Redesigning a minibinder against the HIT-like protein jhp_0977

The target is the uncharacterized HIT-like protein jhp_0977 from Helicobacter pylori.

Target sequence: MNVFEKIIQGEIPCSKILENERFLSFYDINPKAKVHALVIPKQSIQDFNGITPELMAQMTSFIFEVVEKLGIKEKGYKLLTNVGKNAGQEVMHLHFHILSGDKH

Starting binder sequence: SFPIAQIPNFTSAELRELSRQQRRNIAKLMRLLEEGAGEDEEYVRAAKRQYEEVFEAYMEELRRRRENGEDDDQ

Backbone model:
Amino acid sequence: MNVFEKIIQGEIPCSKILENERFLSFYDINPKAKVHALVIPKQSIQDFNGITPELMAQMTSFIFEVVEKLGIKEKGYKLLTNVGKNAGQEVMHLHFHILSGDKH
Amino acid sequence: SFPIAQIPNFTSAELRELSRQQRRNIAKLMRLLEEGAGEDEEYVRAAKRQYEEVFEAYMEELRRRRENGEDDDQ
Repeated sequence: MNVFEKIIQGEIPCSKILENERFLSFYDINPKAKVHALVIPKQSIQDFNGITPELMAQMTSFIFEVVEKLGIKEKGYKLLTNVGKNAGQEVMHLHFHILSGDKH
Repeated sequence: SFPIAQIPNFTSAELRELSRQQRRNIAKLMRLLEEGAGEDEEYVRAAKRQYEEVFEAYMEELRRRRENGEDDDQ
């Protein structure tokens, strides 16, 4: 059980932004931007290769809610997910990064 | 970090609640380190450092507001 799965189970605390039955969002502990949030499915999926169109549609709606809560829609943000270790994926649980602004 | 950058937007009551939440999270992370975090040790230590930084920033701003008569939770 990786660190994100332990966060979902409540074994490791997180700085929660938003949560519903299927998704969780929280702040990255090593931020690369002024705003650096993660969005993860609660379902164990290794990376973007394992996503379905139905799950992505639901995740997209959740991401929009996170963006609104963070107040970054008008300012703009980067949305990305790394697939595989060579792309920089460190935790093998699908996660999207939402980044906005320069790091202080 | 973003939580620190949001400090001007929080009332003093909100900052006090956020501070209590951070203290609880720090305490849980300390217990995890004491019990042995195993493969998660690096993550837990990094999370504790970040939460401590945020907690200190909240407390510093609350102190600044009290000293300057700027408590805005009415």

All structures and binding effects here are computed rather than measured, and experiments might show otherwise.

The first variant swaps S to F at binder position 1, and the predicted effect is neutral for binding. The serine, in a loop, only grazes target P31, K34 and H104. Phenylalanine rests against target Y27 and P31, and a backbone hydrogen bond forms to target H104. Binder K28, A46 and Y51 also gain packing, yet the extra contact brings no evident benefit. The starting design remains the incumbent, the best design so far and the one on which each new variant is built.

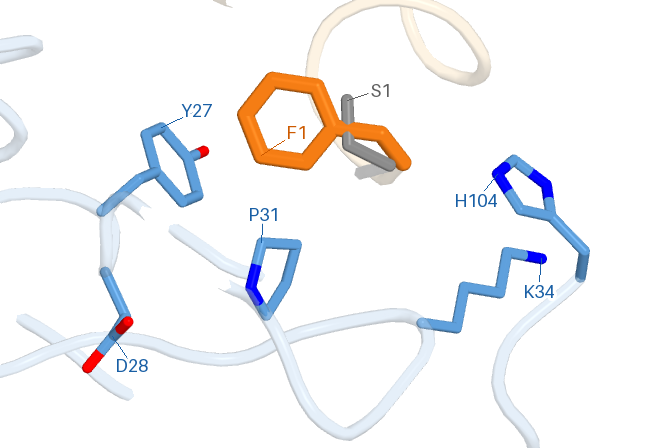
S to F at binder position 1, with the old side chain gray, the new one orange, and target Y27, D28, P31, K34 and H104 blue. The close-ups each come from a single predicted structure, whose polar contacts are dashed; the description keeps to bonds found in a majority of the models.

With L to V at binder position 29, predicted affinity is far lower than the incumbent's. The leucine, in helix 2, lies against target P13, whereas the valine variant cannot be placed on the target with confidence. Valine is shorter and branches close to the backbone, which suits a helix less well, so it may both fall short of the proline and unsettle the helix. Leucine stays.

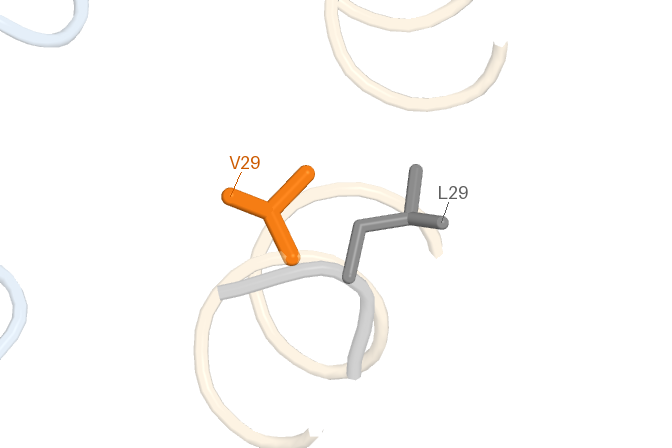
L to V at binder position 29, with the old binder overlaid on the new pose.

Here is the call for Q to Y at binder position 22: predicted binding is up by a wide margin. Glutamine at this helix 2 site hardly reaches target S15, while tyrosine forms a hydrogen bond with it. Elsewhere, binder A46 settles against target I29. The rigid ring plausibly holds its hydroxyl within reach of the serine more steadily than glutamine can hold its amide. This variant becomes the incumbent.

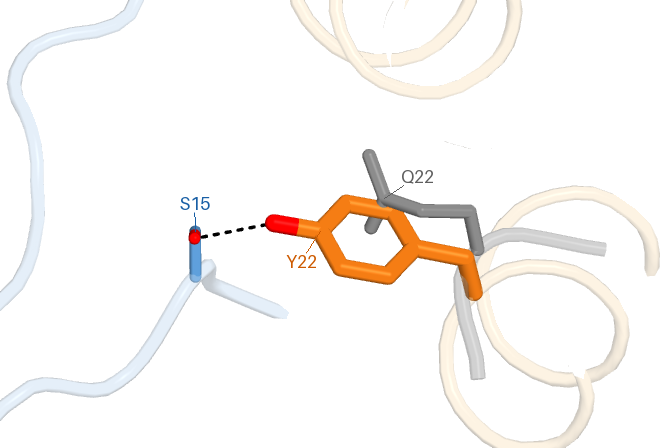
Q to Y at binder position 22, beside target S15.

For the variant with A to S at binder position 46, computed affinity stays about level with the incumbent's. The alanine in helix 3 sits against target I29, which the more polar serine only brushes, and binder F2 picks up contact with target K34. The small alanine contact seems to matter little. The swap is not kept.

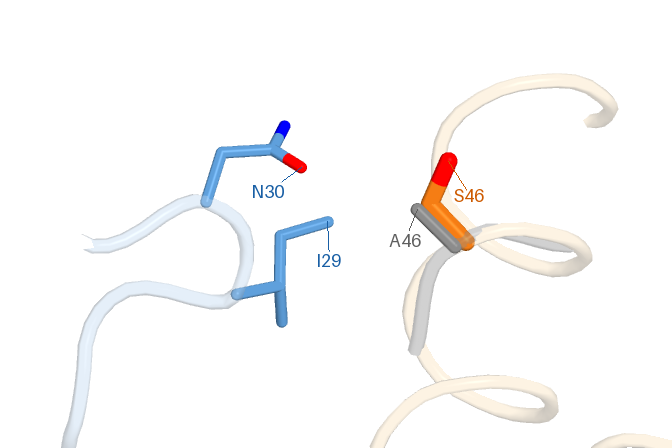
A to S at binder position 46, near target I29 and N30.

What is modeled next is D to W at binder position 40, and it appears to impair binding. The aspartate in helix 3 touches target K6 and I12 and forms a salt bridge with the lysine. Tryptophan gives up the charge pair and spreads onto target M1, N2 and V3 as well, while binder A46 loses its contact with target I29. The bulky double ring may shift how the helix sits, so that covering more surface yields a poorer fit. The incumbent keeps aspartate.

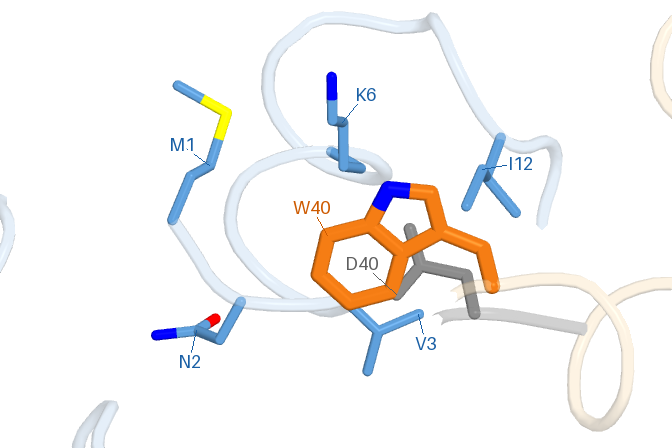
D to W at binder position 40, with target M1, N2, V3, K6 and I12.

Swapping E to W at binder position 39 is predicted to be strongly unfavorable for binding. Neither residue at this loop position makes lasting contact with the target, so direct contacts do not explain the result. Farther away, binder F2 parts from target L70 and binder A46 from target I29, which could mean that a large hydrophobic group disturbs the loop and the helices around it. The swap is discarded.

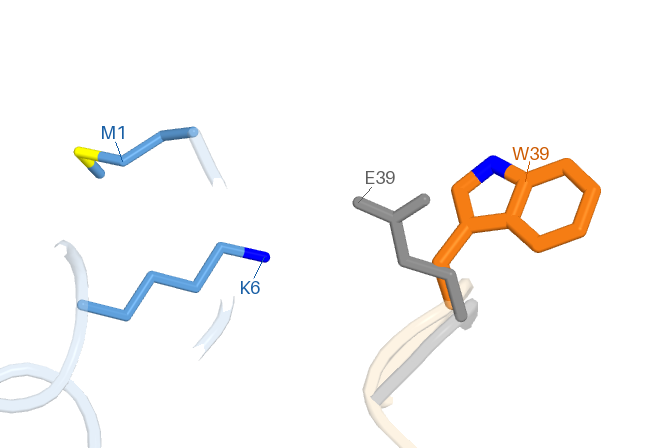
E to W at binder position 39, with target M1 and K6.

The next variant pairs F to Y at binder position 2 with N to D at position 25, and its predicted affinity seems about the same as the incumbent's. In helix 1, tyrosine preserves the ring's contacts with target Y27, V35 and L70, adds target K34, and hydrogen bonds to the backbone of L70. In helix 2, aspartate lies against target P13 just as asparagine does. Binder D40 gains contact with target V3, while binder A46 loses target I29. The changes may be small or may cancel, and the incumbent stands.

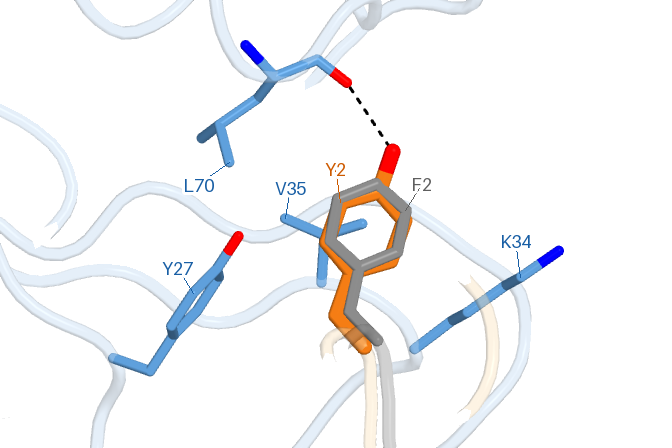
F to Y at binder position 2, among target Y27, K34, V35 and L70.

The call for Q to F at binder position 50 is that predicted binding is down. From helix 3, glutamine hydrogen bonds to the backbone of target D28 and I29 and also leans on I29. Phenylalanine covers target I29 and P31, but its ring cannot supply those bonds, a likely reason for the decline. Binder F2 gains packing and a backbone hydrogen bond with target K34, but binder K28 loses its bond to target G10 and binder A46 slips off target I29. Glutamine is retained.

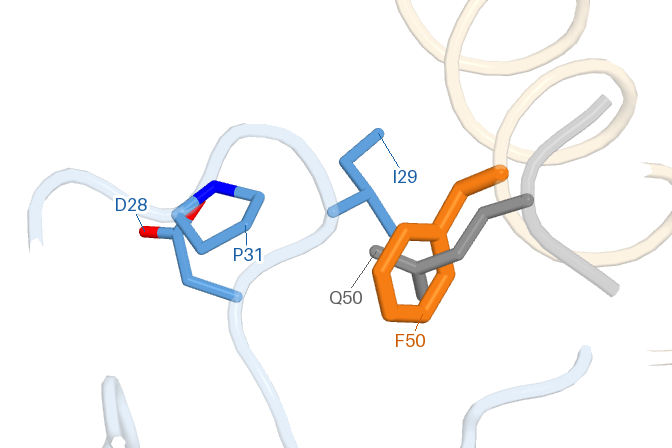
Q to F at binder position 50, with target D28, I29 and P31.

For the variant with D to F at binder position 40 and A to N at position 46, predicted affinity rises slightly. Phenylalanine trades the salt bridge with target K6 for broader packing across target N2, V3, K6 and I12. Asparagine maintains the contact with target I29, and its amide adds a hydrogen bond to target N30. Because these helix 3 swaps arrive together, neither can be credited alone. Both pass into the new incumbent.

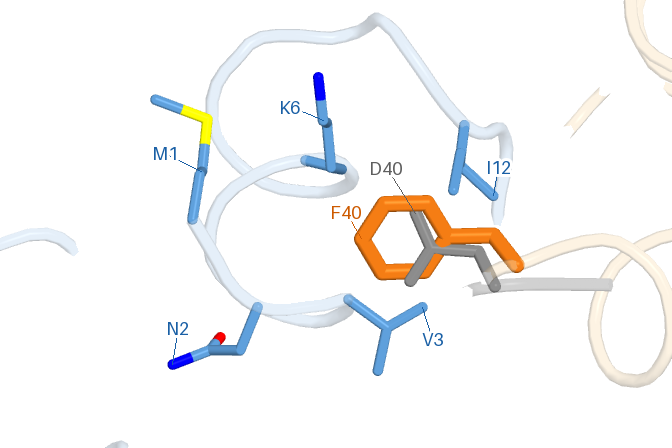
D to F at binder position 40, with target M1, N2, V3, K6 and I12.

Modeling Y to F at binder position 51 appears to leave binding essentially unaffected. The tyrosine in helix 3 lies over target C14 and S15 and hydrogen bonds to the S15 backbone. Phenylalanine lacks that bond but extends its packing to target P13, while binder N25 loses a hydrogen bond to the backbone of target C14. The hydroxyl therefore looks dispensable when the ring remains. The incumbent is unchanged.

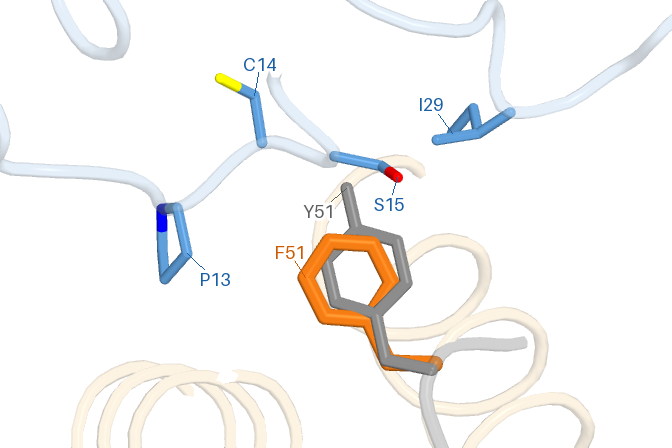
Y to F at binder position 51, with target P13, C14, S15 and I29.

Returning F to D at binder position 40 has a neutral predicted effect on binding. Aspartate gives up the ring's contacts with target N2 and V3, still touches target I12, and restores the salt bridge with target K6. Binder N46 also gains a hydrogen bond to the backbone of target I29. This patch offers both a charge and nonpolar surface, and engaging either seems to serve about equally well. Phenylalanine stays in the incumbent.

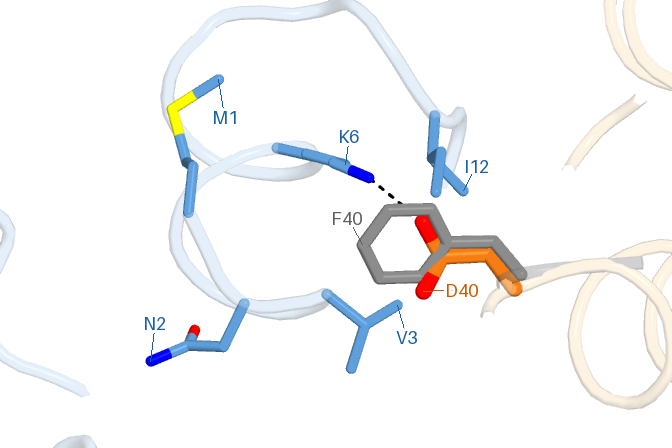
F to D at binder position 40, with target M1, N2, V3, K6 and I12.

Another variant combines F to Y at binder position 2, N to D at position 25, Q to N at position 50 and Y to F at position 51. Its predicted affinity is higher than the incumbent's. Where binder F2 meets only target Y27 and V35, Y2 also reaches target K34 and L70 and bonds to the L70 backbone. Binder D25 stays on target P13 but lacks asparagine's bond to the target C14 backbone. Binder F51 again exchanges a bond to target S15 for packing on target P13.

Binder N50, though shorter than glutamine, keeps both the packing and the backbone hydrogen bond at target I29, consistent with an amide suiting this site. It is the only swap here not tried before, but it is not tested alone, and swaps that were neutral earlier may help in combination. All four are carried into the new incumbent.

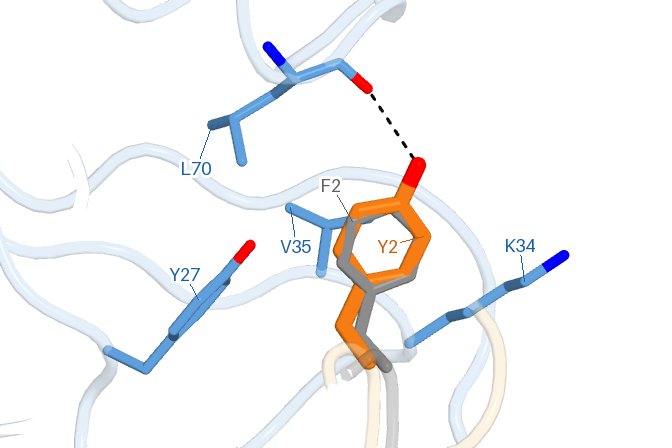
F to Y at binder position 2, with target Y27, K34, V35 and L70.

For K to F at binder position 28 together with F to T at position 40, the call is that predicted binding is flat. In helix 2, phenylalanine loses lysine's hydrogen bond to the target G10 backbone, keeps target P13 and adds target E11. At position 40, threonine still touches target V3, K6 and I12, though no longer N2. Both sites seem tolerant, unless opposing effects hide each other. Neither swap is adopted.

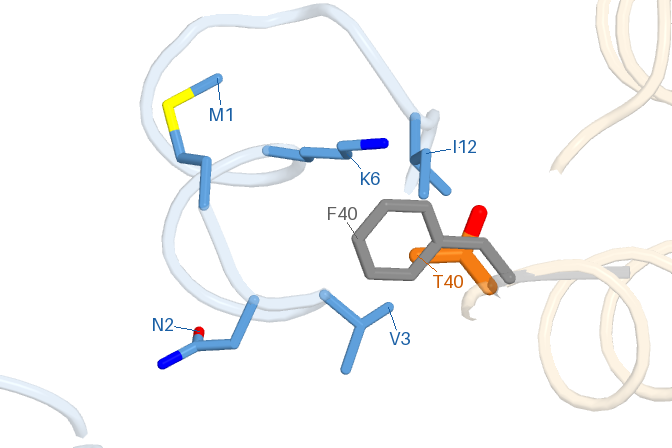
F to T at binder position 40, with target M1, N2, V3, K6 and I12.

For the variant with Y to I at binder position 2, P to W at position 3, L to R at position 32 and Y to M at position 43, predicted affinity falls steeply. In the incumbent, Y2 and P3 both rest on target Y27, L32 in helix 2 meets target I12, and Y43 in helix 3 covers target V3, I7, I12 and I29. The variant has no reliable bound arrangement from which to read new contacts. Removing well-packed rings and placing a charge against nonpolar surface are plausible causes, but no single swap can be blamed. All are dropped.

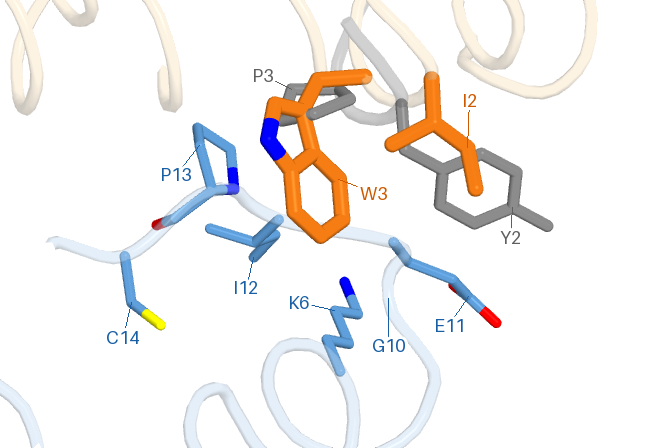
Y to I at binder position 2 and P to W at position 3, with the old binder overlaid on the new pose and target K6, G10, E11, I12, P13 and C14 drawn.

Modeled together, Y to H at binder position 2, A to E at position 27, F to D at position 40 and A to L at position 47 appear to impair binding severely. Again the binder's placement is too uncertain to interpret. In the incumbent, A27 in helix 2 has no persistent target contact, while A47 in helix 3 sits against target I29, where leucine might not fit. Histidine may also be a poor substitute for tyrosine against target Y27, V35 and L70. Aspartate at position 40 was tolerated earlier and is a less likely cause. The incumbent is retained.

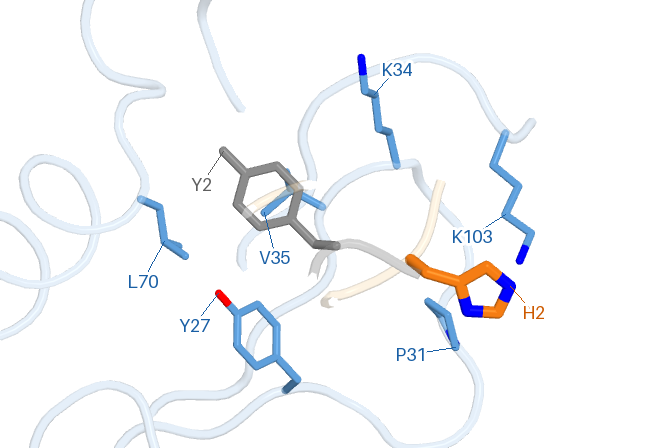
Y to H at binder position 2, with target Y27, P31, K34, V35, L70 and K103.

Swapping F to D at binder position 40 and N to A at position 46 is predicted to be neutral for binding. Aspartate again exchanges contact with target N2 and V3 for the salt bridge to target K6. In this incumbent, N46 only skims target I29 and N30, and alanine does the same. The slight advantage that the F40 and N46 pair showed earlier thus seems to depend on the surrounding design. The swaps are not kept.

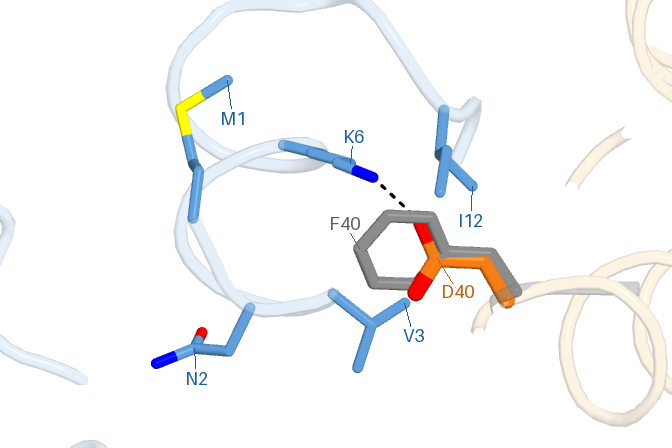
F to D at binder position 40, beside target M1, N2, V3, K6 and I12.

The best design overall is the incumbent carrying Y2, Y22, D25, F40, N46, N50 and F51. It is predicted to bind far better than the starting design, and its interface is modeled with confidence.

Final binder sequence: SYPIAQIPNFTSAELRELSRQYRRDIAKLMRLLEEGAGEFEEYVRNAKRNFEEVFEAYMEELRRRRENGEDDDQ

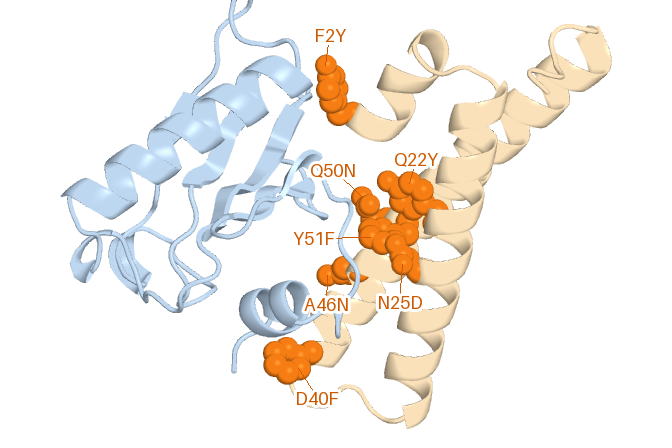
The whole final complex, with the target pale blue, the binder pale orange, and side chains that differ from the start as orange spheres.

The predictions favor a binder that covers the target's nonpolar side chains and adds well-placed hydrogen bonds around them. Binder Y43 spans target V3, I7, I12 and I29, flanked by L32 on target I12 and a small A47 on target I29, although these binder positions were changed only in groups. The clearest single-swap evidence supports leucine at binder position 29 against target P13, tyrosine at position 22 reaching target S15, and an amide at position 50 bonding to the target I29 backbone. Either phenylalanine or tyrosine suits binder position 2, against target Y27, V35 and L70, and position 51, along target P13 to S15.

There is more freedom at binder position 46, which accepts alanine, serine or asparagine, and at position 40, which accepts aspartate, phenylalanine and apparently threonine. The predictions argue against tryptophan at binder positions 39 and 40, valine at 29 and phenylalanine at 50, and against changing the size or chemistry of several packed residues sharply at once.